# Changing a nanobody against a Corynebacterium glutaredoxin domain-containing protein

The surface this nanobody covers is formed mainly by a strand and a neighboring helix of its target, a glutaredoxin domain-containing protein from an unclassified Corynebacterium. All structures and binding effects here are computed, and only experiments could confirm them.

Target sequence: MTYHATVYSAPGCQRCRITALQLQKMGVDTTTVQIADHPDKAADMRARGELTLPLVEVSDEDGERFRWTDMRKDNLDALKALVNT

Starting nanobody: QVQLQESGGGLVQAGGSLRLSCAASGGTSSIDSMAWFRQAPGKAREFAAGINWYDGSTDYEDSVKGRFTISRDNAKNTMYLQMNSLKPEDTAVYYCAASYMQLFGRFDHEVLYKYWGKGTQVTVSS

Co-folded model of the target and the binder:
Amino acid sequence: MTYHATVYSAPGCQRCRITALQLQKMGVDTTTVQIADHPDKAADMRARGELTLPLVEVSDEDGERFRWTDMRKDNLDALKALVNT
Amino acid sequence: QVQLQESGGGLVQAGGSLRLSCAASGGTSSIDSMAWFRQAPGKAREFAAGINWYDGSTDYEDSVKGRFTISRDNAKNTMYLQMNSLKPEDTAVYYCAASYMQLFGRFDHEVLYKYWGKGTQVTVSS
């Protein structure tokens, strides 16, 4: 299974940069985009009470598979374990 | 830290029903997905049912489809598994599991769940 990650970021977001680097290091094809170019994603985050970037969306050939916000080492570790199986 | 407590297990005759509960406590506002796994004697632990905590979407292992129904009560931070038409093959320890990740149709990977309950025994006699 091949995964692609989209990291929604903003200027100066250190958590976003670290998250994208960790995804790349585990071998996940990773694209970083500006949340400002995706107002629907920002609105979805506000509706969920999610106040902290990054927004991370991970997809495979069949569509979106995983989603979280903020810098989450436990989710990065879980995804790393999944990718290595 | 999230803590998960299963209840509702027991002994039931084939064809009967049980309802399992999994109460979540601790940092529960960050739970985005939950699941039930089961482990029959001498077998590996296997996925039974999963639920996306935000949108309520579910998935089931084929052998339980139509007989088991997973549901949630967000106010109580509790997940349920309604098990109907039980068979001896359903005998297992049932574990609830939780993830901080929203899962979409990929509930069956154990590695994605950080938090696990201690399990509740379900025994279905013939």

Numbering runs sequentially along each chain, without an antibody scheme. Each candidate is made from the working design, the best so far, and compared with it. Changed residues always belong to the binder and lie in its CDR3 loop unless stated otherwise.

## F104E

Q: F104 lies against target strand residues E64, R65 and F66, with backbone hydrogen bonds to R65. What does glutamate do here?

A: It is predicted to weaken binding greatly and is dropped. The complex cannot be modelled reliably. Losing the ring's broad surface and putting a negative charge near target E64 may both contribute.

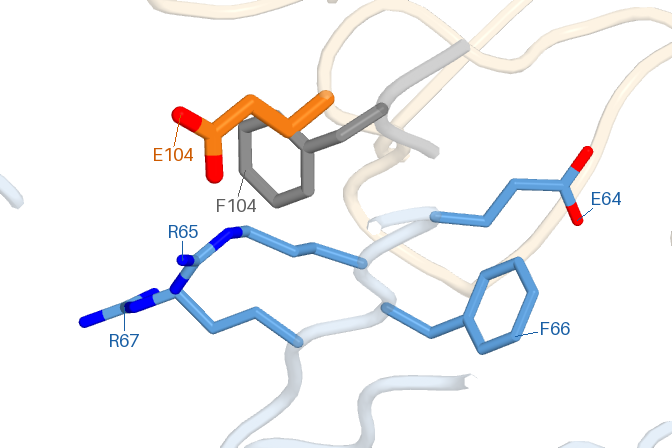
F104E beside target E64, R65, F66 and R67, with the old side chain gray, the new one orange and target residues blue. Here and below, any dashes link polar atoms that lie close in one sampled model; some don't hold up in repeat predictions, and the text doesn't count them.

## G105D/R106Q

Q: G105 only grazes target R65. R106 forms salt bridges with target D60 and D62 and rests on F66 and the like-charged R65. How does G105D/R106Q fare?

A: The pair ranks worse and is set aside. D105 forms a salt bridge with target R65, and Q106 hydrogen-bonds to target Y3. These gains may not repay the loss of R106's salt bridges and one of F104's backbone hydrogen bonds.

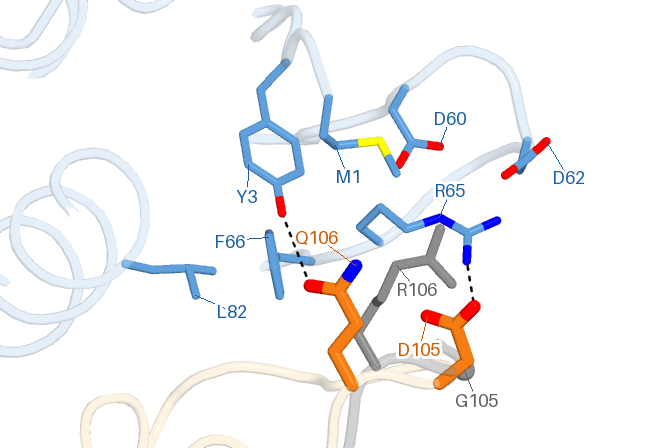
G105D/R106Q near target Y3, D60, D62, R65 and F66.

## L103I

Q: L103 touches target F66. Does its isomer, isoleucine, make a difference?

A: The candidate comes out ahead in the prediction and becomes the working design. I103 still touches F66, while binder L112 loses target A78 and L82, so the contacts do not explain the gain. Branching near the backbone might suit the loop's extended shape.

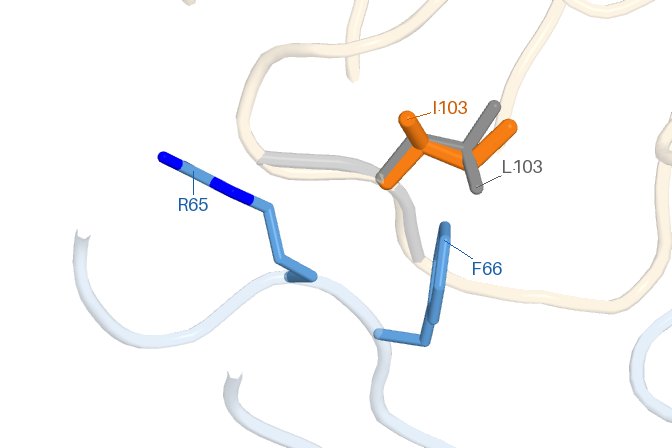
L103I beside target R65 and F66.

## M101I

Q: M101 nestles against target F66, W68 and N75. What happens with isoleucine?

A: The prediction is essentially unchanged, and M101 stays. I101 reaches the same residues, suggesting that either nonpolar side chain can cover this largely aromatic patch.

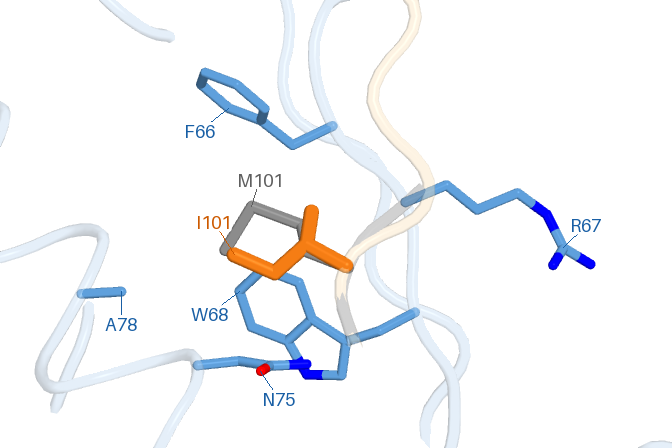
M101I among target F66, W68 and N75.

## Y54D/K114R

Q: Y54, in CDR2, leans on target R48, and K114 forms a salt bridge with target D74. What follows from Y54D/K114R?

A: The calculation favors the pair, and both changes are carried forward. D54 forms a salt bridge with R48, as does binder D32 in CDR1. R114 gives up the salt bridge but lies along target helix residues D74, D77 and A78. Charge pairing and wider helix coverage could each help, though this candidate cannot separate them.

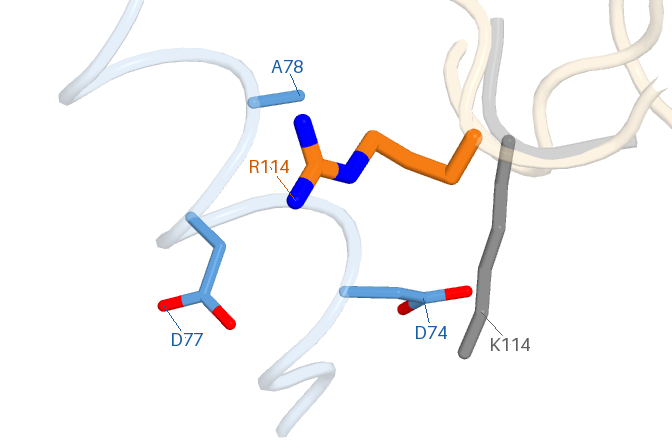
K114R beside target D74, D77 and A78.

## Y115W

Q: In the working design, Y115 touches target D74 and hydrogen-bonds to it. How does tryptophan compare?

A: It comes out behind in the prediction, so tyrosine stays. W115 makes no lasting target contact, and binder L112 loses target A78 and L82. Tyrosine's hydroxyl, a good donor to a carboxylate, probably helps hold the loop against the helix.

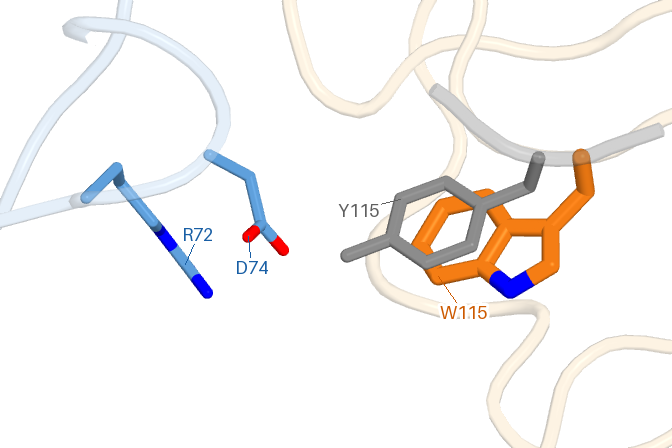
Y115W near target R72 and D74.

## Y100L

Q: Y100 rests against target loop residue R72 and makes a backbone hydrogen bond with target N75. What is the effect of leucine?

A: Y100L ranks far worse and is discarded. No dependable binding arrangement emerges. An aromatic ring can lie against arginine's flat, charged end, an interaction that leucine presumably cannot replace.

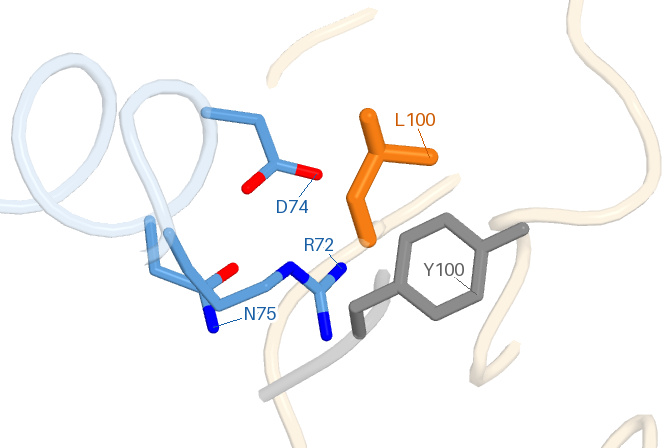
Y100L near target R72, D74 and N75.

## M101G

Q: M101 covers target F66, W68 and N75. What if glycine takes its place?

A: The change is strongly disfavored by the calculation and is not kept. G101 only skims the patch, while binder Y100 and F104 each lose a backbone hydrogen bond. Removing the side chain probably leaves a gap and loosens the surrounding loop.

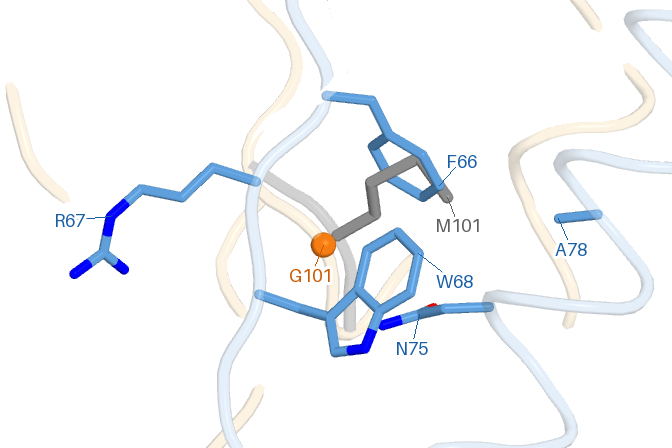
M101G among target F66, W68 and N75.

## L112I

Q: L112 now touches target F66, A78 and L82, between strand and helix. How does isoleucine do?

A: L112I is predicted to strengthen binding and joins the working design. I112 keeps F66 and L82 but not A78, and binder F104 loses a backbone hydrogen bond. The contacts offer no clear explanation, although isoleucine's shape may fit this nonpolar spot better.

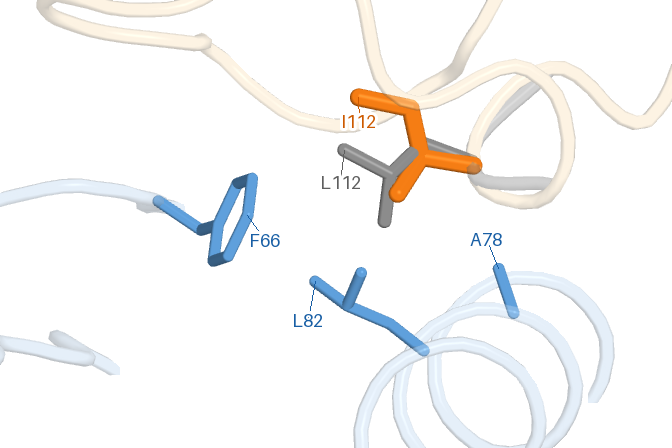
L112I beside target F66, A78 and L82.

## M101K

Q: M101 now reaches target L79 as well as F66, W68 and N75. What does the similarly long, flexible lysine do?

A: Predicted binding weakens sharply, and methionine remains. The candidate has no trustworthy modelled position on the target. Burying a charge among these mostly nonpolar residues is probably costly.

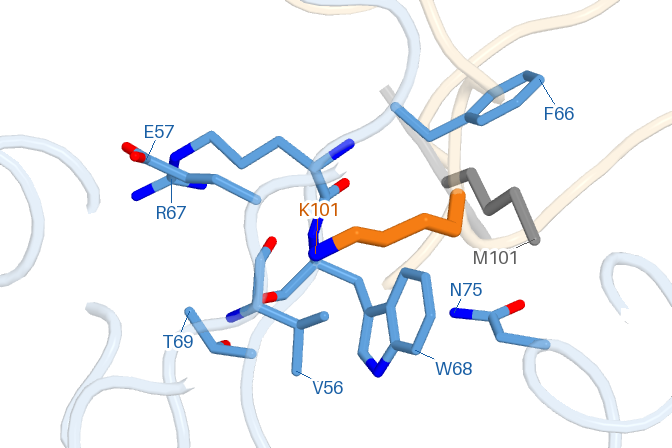
M101K laid onto the earlier design's pose, near target F66, W68 and N75.

## Q102R

Q: Q102 touches target R48 and R67, and hydrogen-bonds to R67 both backbone to backbone and through a side chain. How does arginine fare?

A: This candidate ranks worse and is left behind. R102 keeps the backbone pairing but loses the other hydrogen bond and brings positive charge close to R48. Neutral glutamine seems better suited to a site flanked by arginines.

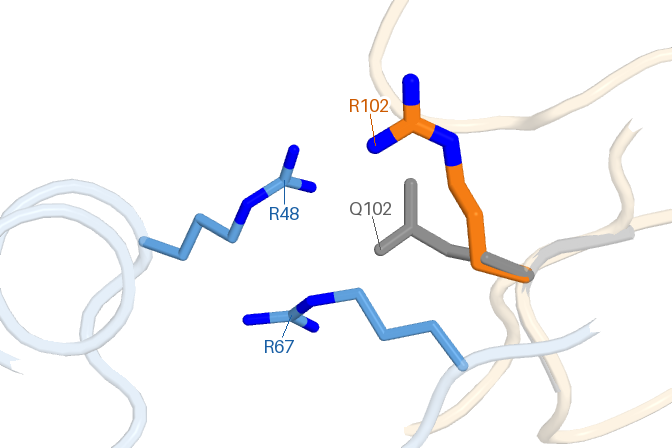
Q102R beside target R48 and R67.

## G105T/I112V

Q: G105 brushes target R65, and I112 sits against target F66 and L82. What comes of G105T/I112V?

A: The pair comes out behind in the prediction, and neither change is kept. T105 hydrogen-bonds to R65 and V112 retains both partners, so the contacts do not account for the decline. Valine may fill the space less well, or the loop may need glycine's flexibility.

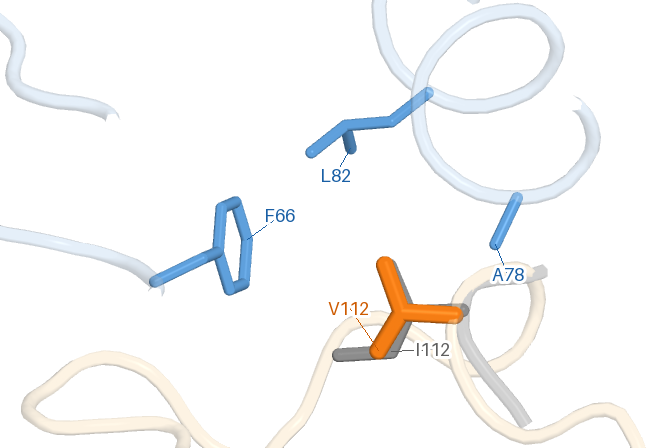
I112V beside target F66, A78 and L82.

## R114K

Q: R114 stretches along target D74, D77 and A78. What happens on returning to lysine while keeping binder D54?

A: The calculation strongly disfavors it, so arginine stays. K114 touches only D74, binder I112 loses target L82, and Y115 loses its hydrogen bond to D74. With this position changed alone, arginine's reach and shape appear to matter beyond its charge.

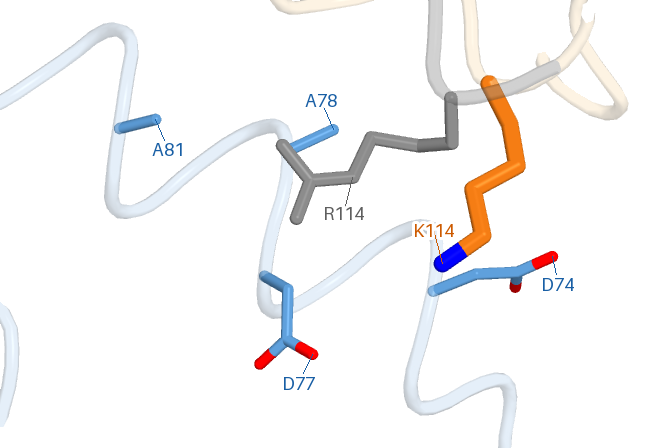
R114K beside target D74, D77, A78 and A81.

## D54L/R114K

Q: D54 in CDR2 pairs with target R48, and R114 contacts target D74, D77 and A78. How does D54L/R114K compare?

A: It ranks far worse, leaving the working design as it is. L54 loses R48 and scarcely reaches target E50, while K114 forms a salt bridge with D74 but misses D77 and A78. R114K alone already causes a large predicted loss, so the share of D54L is unknown.

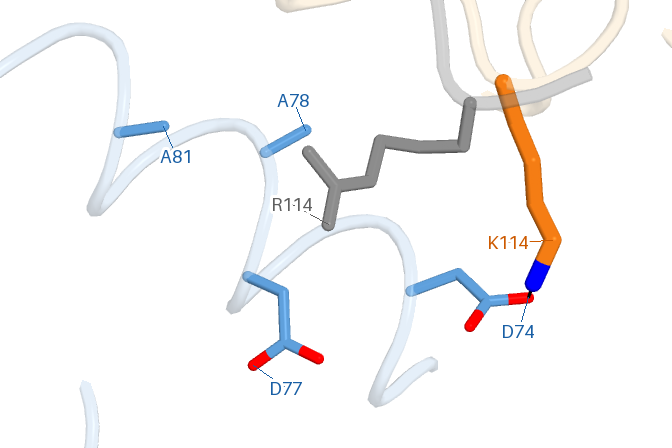
R114K in the double change, near target D74, D77, A78 and A81.

## D54Y/F104H

Q: D54 in CDR2 has its salt bridge to target R48, and F104 spans target E64 through R67. What does D54Y/F104H do?

A: Together they are predicted to weaken binding, and both are dropped. Y54 touches R48 without a salt bridge. H104 keeps the backbone pairing but contacts only R65. The lost charge pair, the smaller and more polar ring, or both could be responsible.

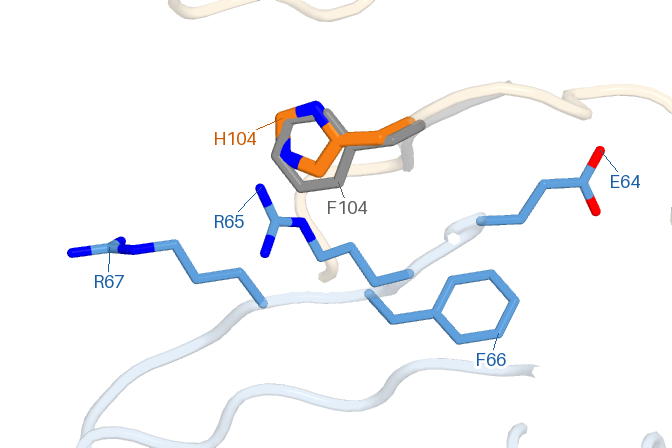
F104H beside target E64, R65, F66 and R67.

## Y100K

Q: Y100 lies against target R72 and has a backbone hydrogen bond with N75, close to target D74. What is the result with lysine?

A: The candidate falls far behind in the prediction and is discarded. K100 makes only faint contact with these residues, and binder R114 and Y115 lose some helix contact. As with leucine, the missing ring is a likely cause, and repulsion from R72 may add to it.

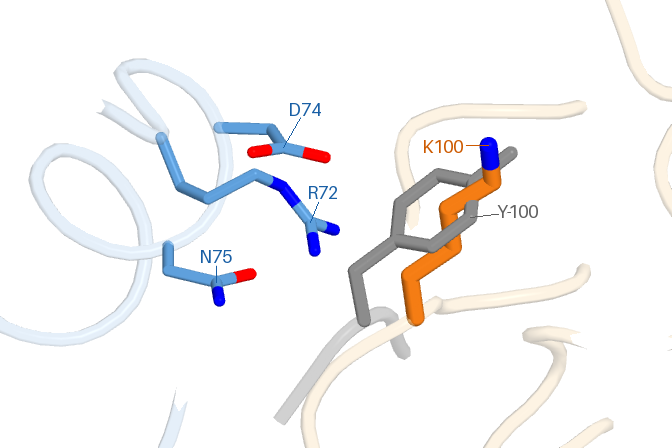
Y100K near target R72, D74 and N75.

## F104R

Q: F104 covers target E64, R65, F66 and R67. How does arginine do on this mix of charged and aromatic residues?

A: F104R ranks much worse, and phenylalanine is retained. R104 gains a salt bridge with E64 but loses F66 and sits near the like-charged R67. Since glutamate also fares badly, this position seems to need a nonpolar ring more than either charge.

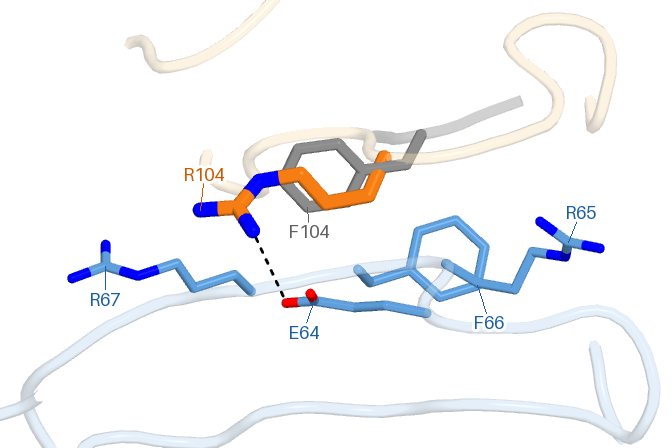
F104R beside target E64, R65, F66 and R67.

## R114F

Q: R114 runs along target D74, D77 and A78. What does phenylalanine do in its place?

A: It is predicted to weaken binding greatly and is not adopted. F114 touches only D74, and binder Y100 and Y115 lose contact with target R72 and D74, respectively. Like lysine, it fails to span this acidic stretch of helix, which may explain both results.

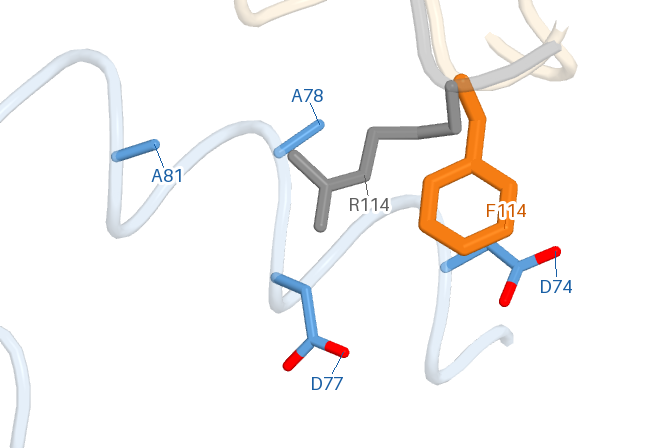
R114F beside target D74, D77, A78 and A81.

## The resulting design

The best design carries Y54D/L103I/L112I/K114R. It ranks far better than the start, and its interface is predicted with confidence.

Final nanobody: QVQLQESGGGLVQAGGSLRLSCAASGGTSSIDSMAWFRQAPGKAREFAAGINWDDGSTDYEDSVKGRFTISRDNAKNTMYLQMNSLKPEDTAVYYCAASYMQIFGRFDHEVIYRYWGKGTQVTVSS

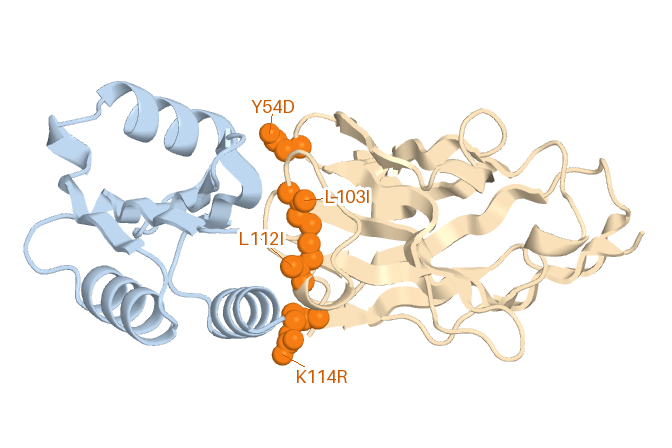
The final complex, with the target pale blue, the binder pale orange and side chains that differ from the start as orange spheres.

## What this target wants from a binder

The predictions favor a CDR3 that pairs backbone to backbone with target R65 and R67 and covers the nonpolar surface around target F66. That calls for phenylalanine at binder position 104, methionine or isoleucine at 101, and isoleucine over leucine at 103 and 112.

Around this core, they favor binder Y100 against target R72, neutral Q102 beside target R48 and R67, and R114 and Y115 on the acidic part of the helix. Binder D54 complements target R48, although its benefit is never tested alone.

The changes to avoid, by these predictions, are a charge at 104, lysine or glycine at 101, loss of the ring at 100, arginine at 102, lysine or phenylalanine at 114, and tryptophan at 115. A new salt bridge is not enough on its own, since several candidates gain one and still rank worse.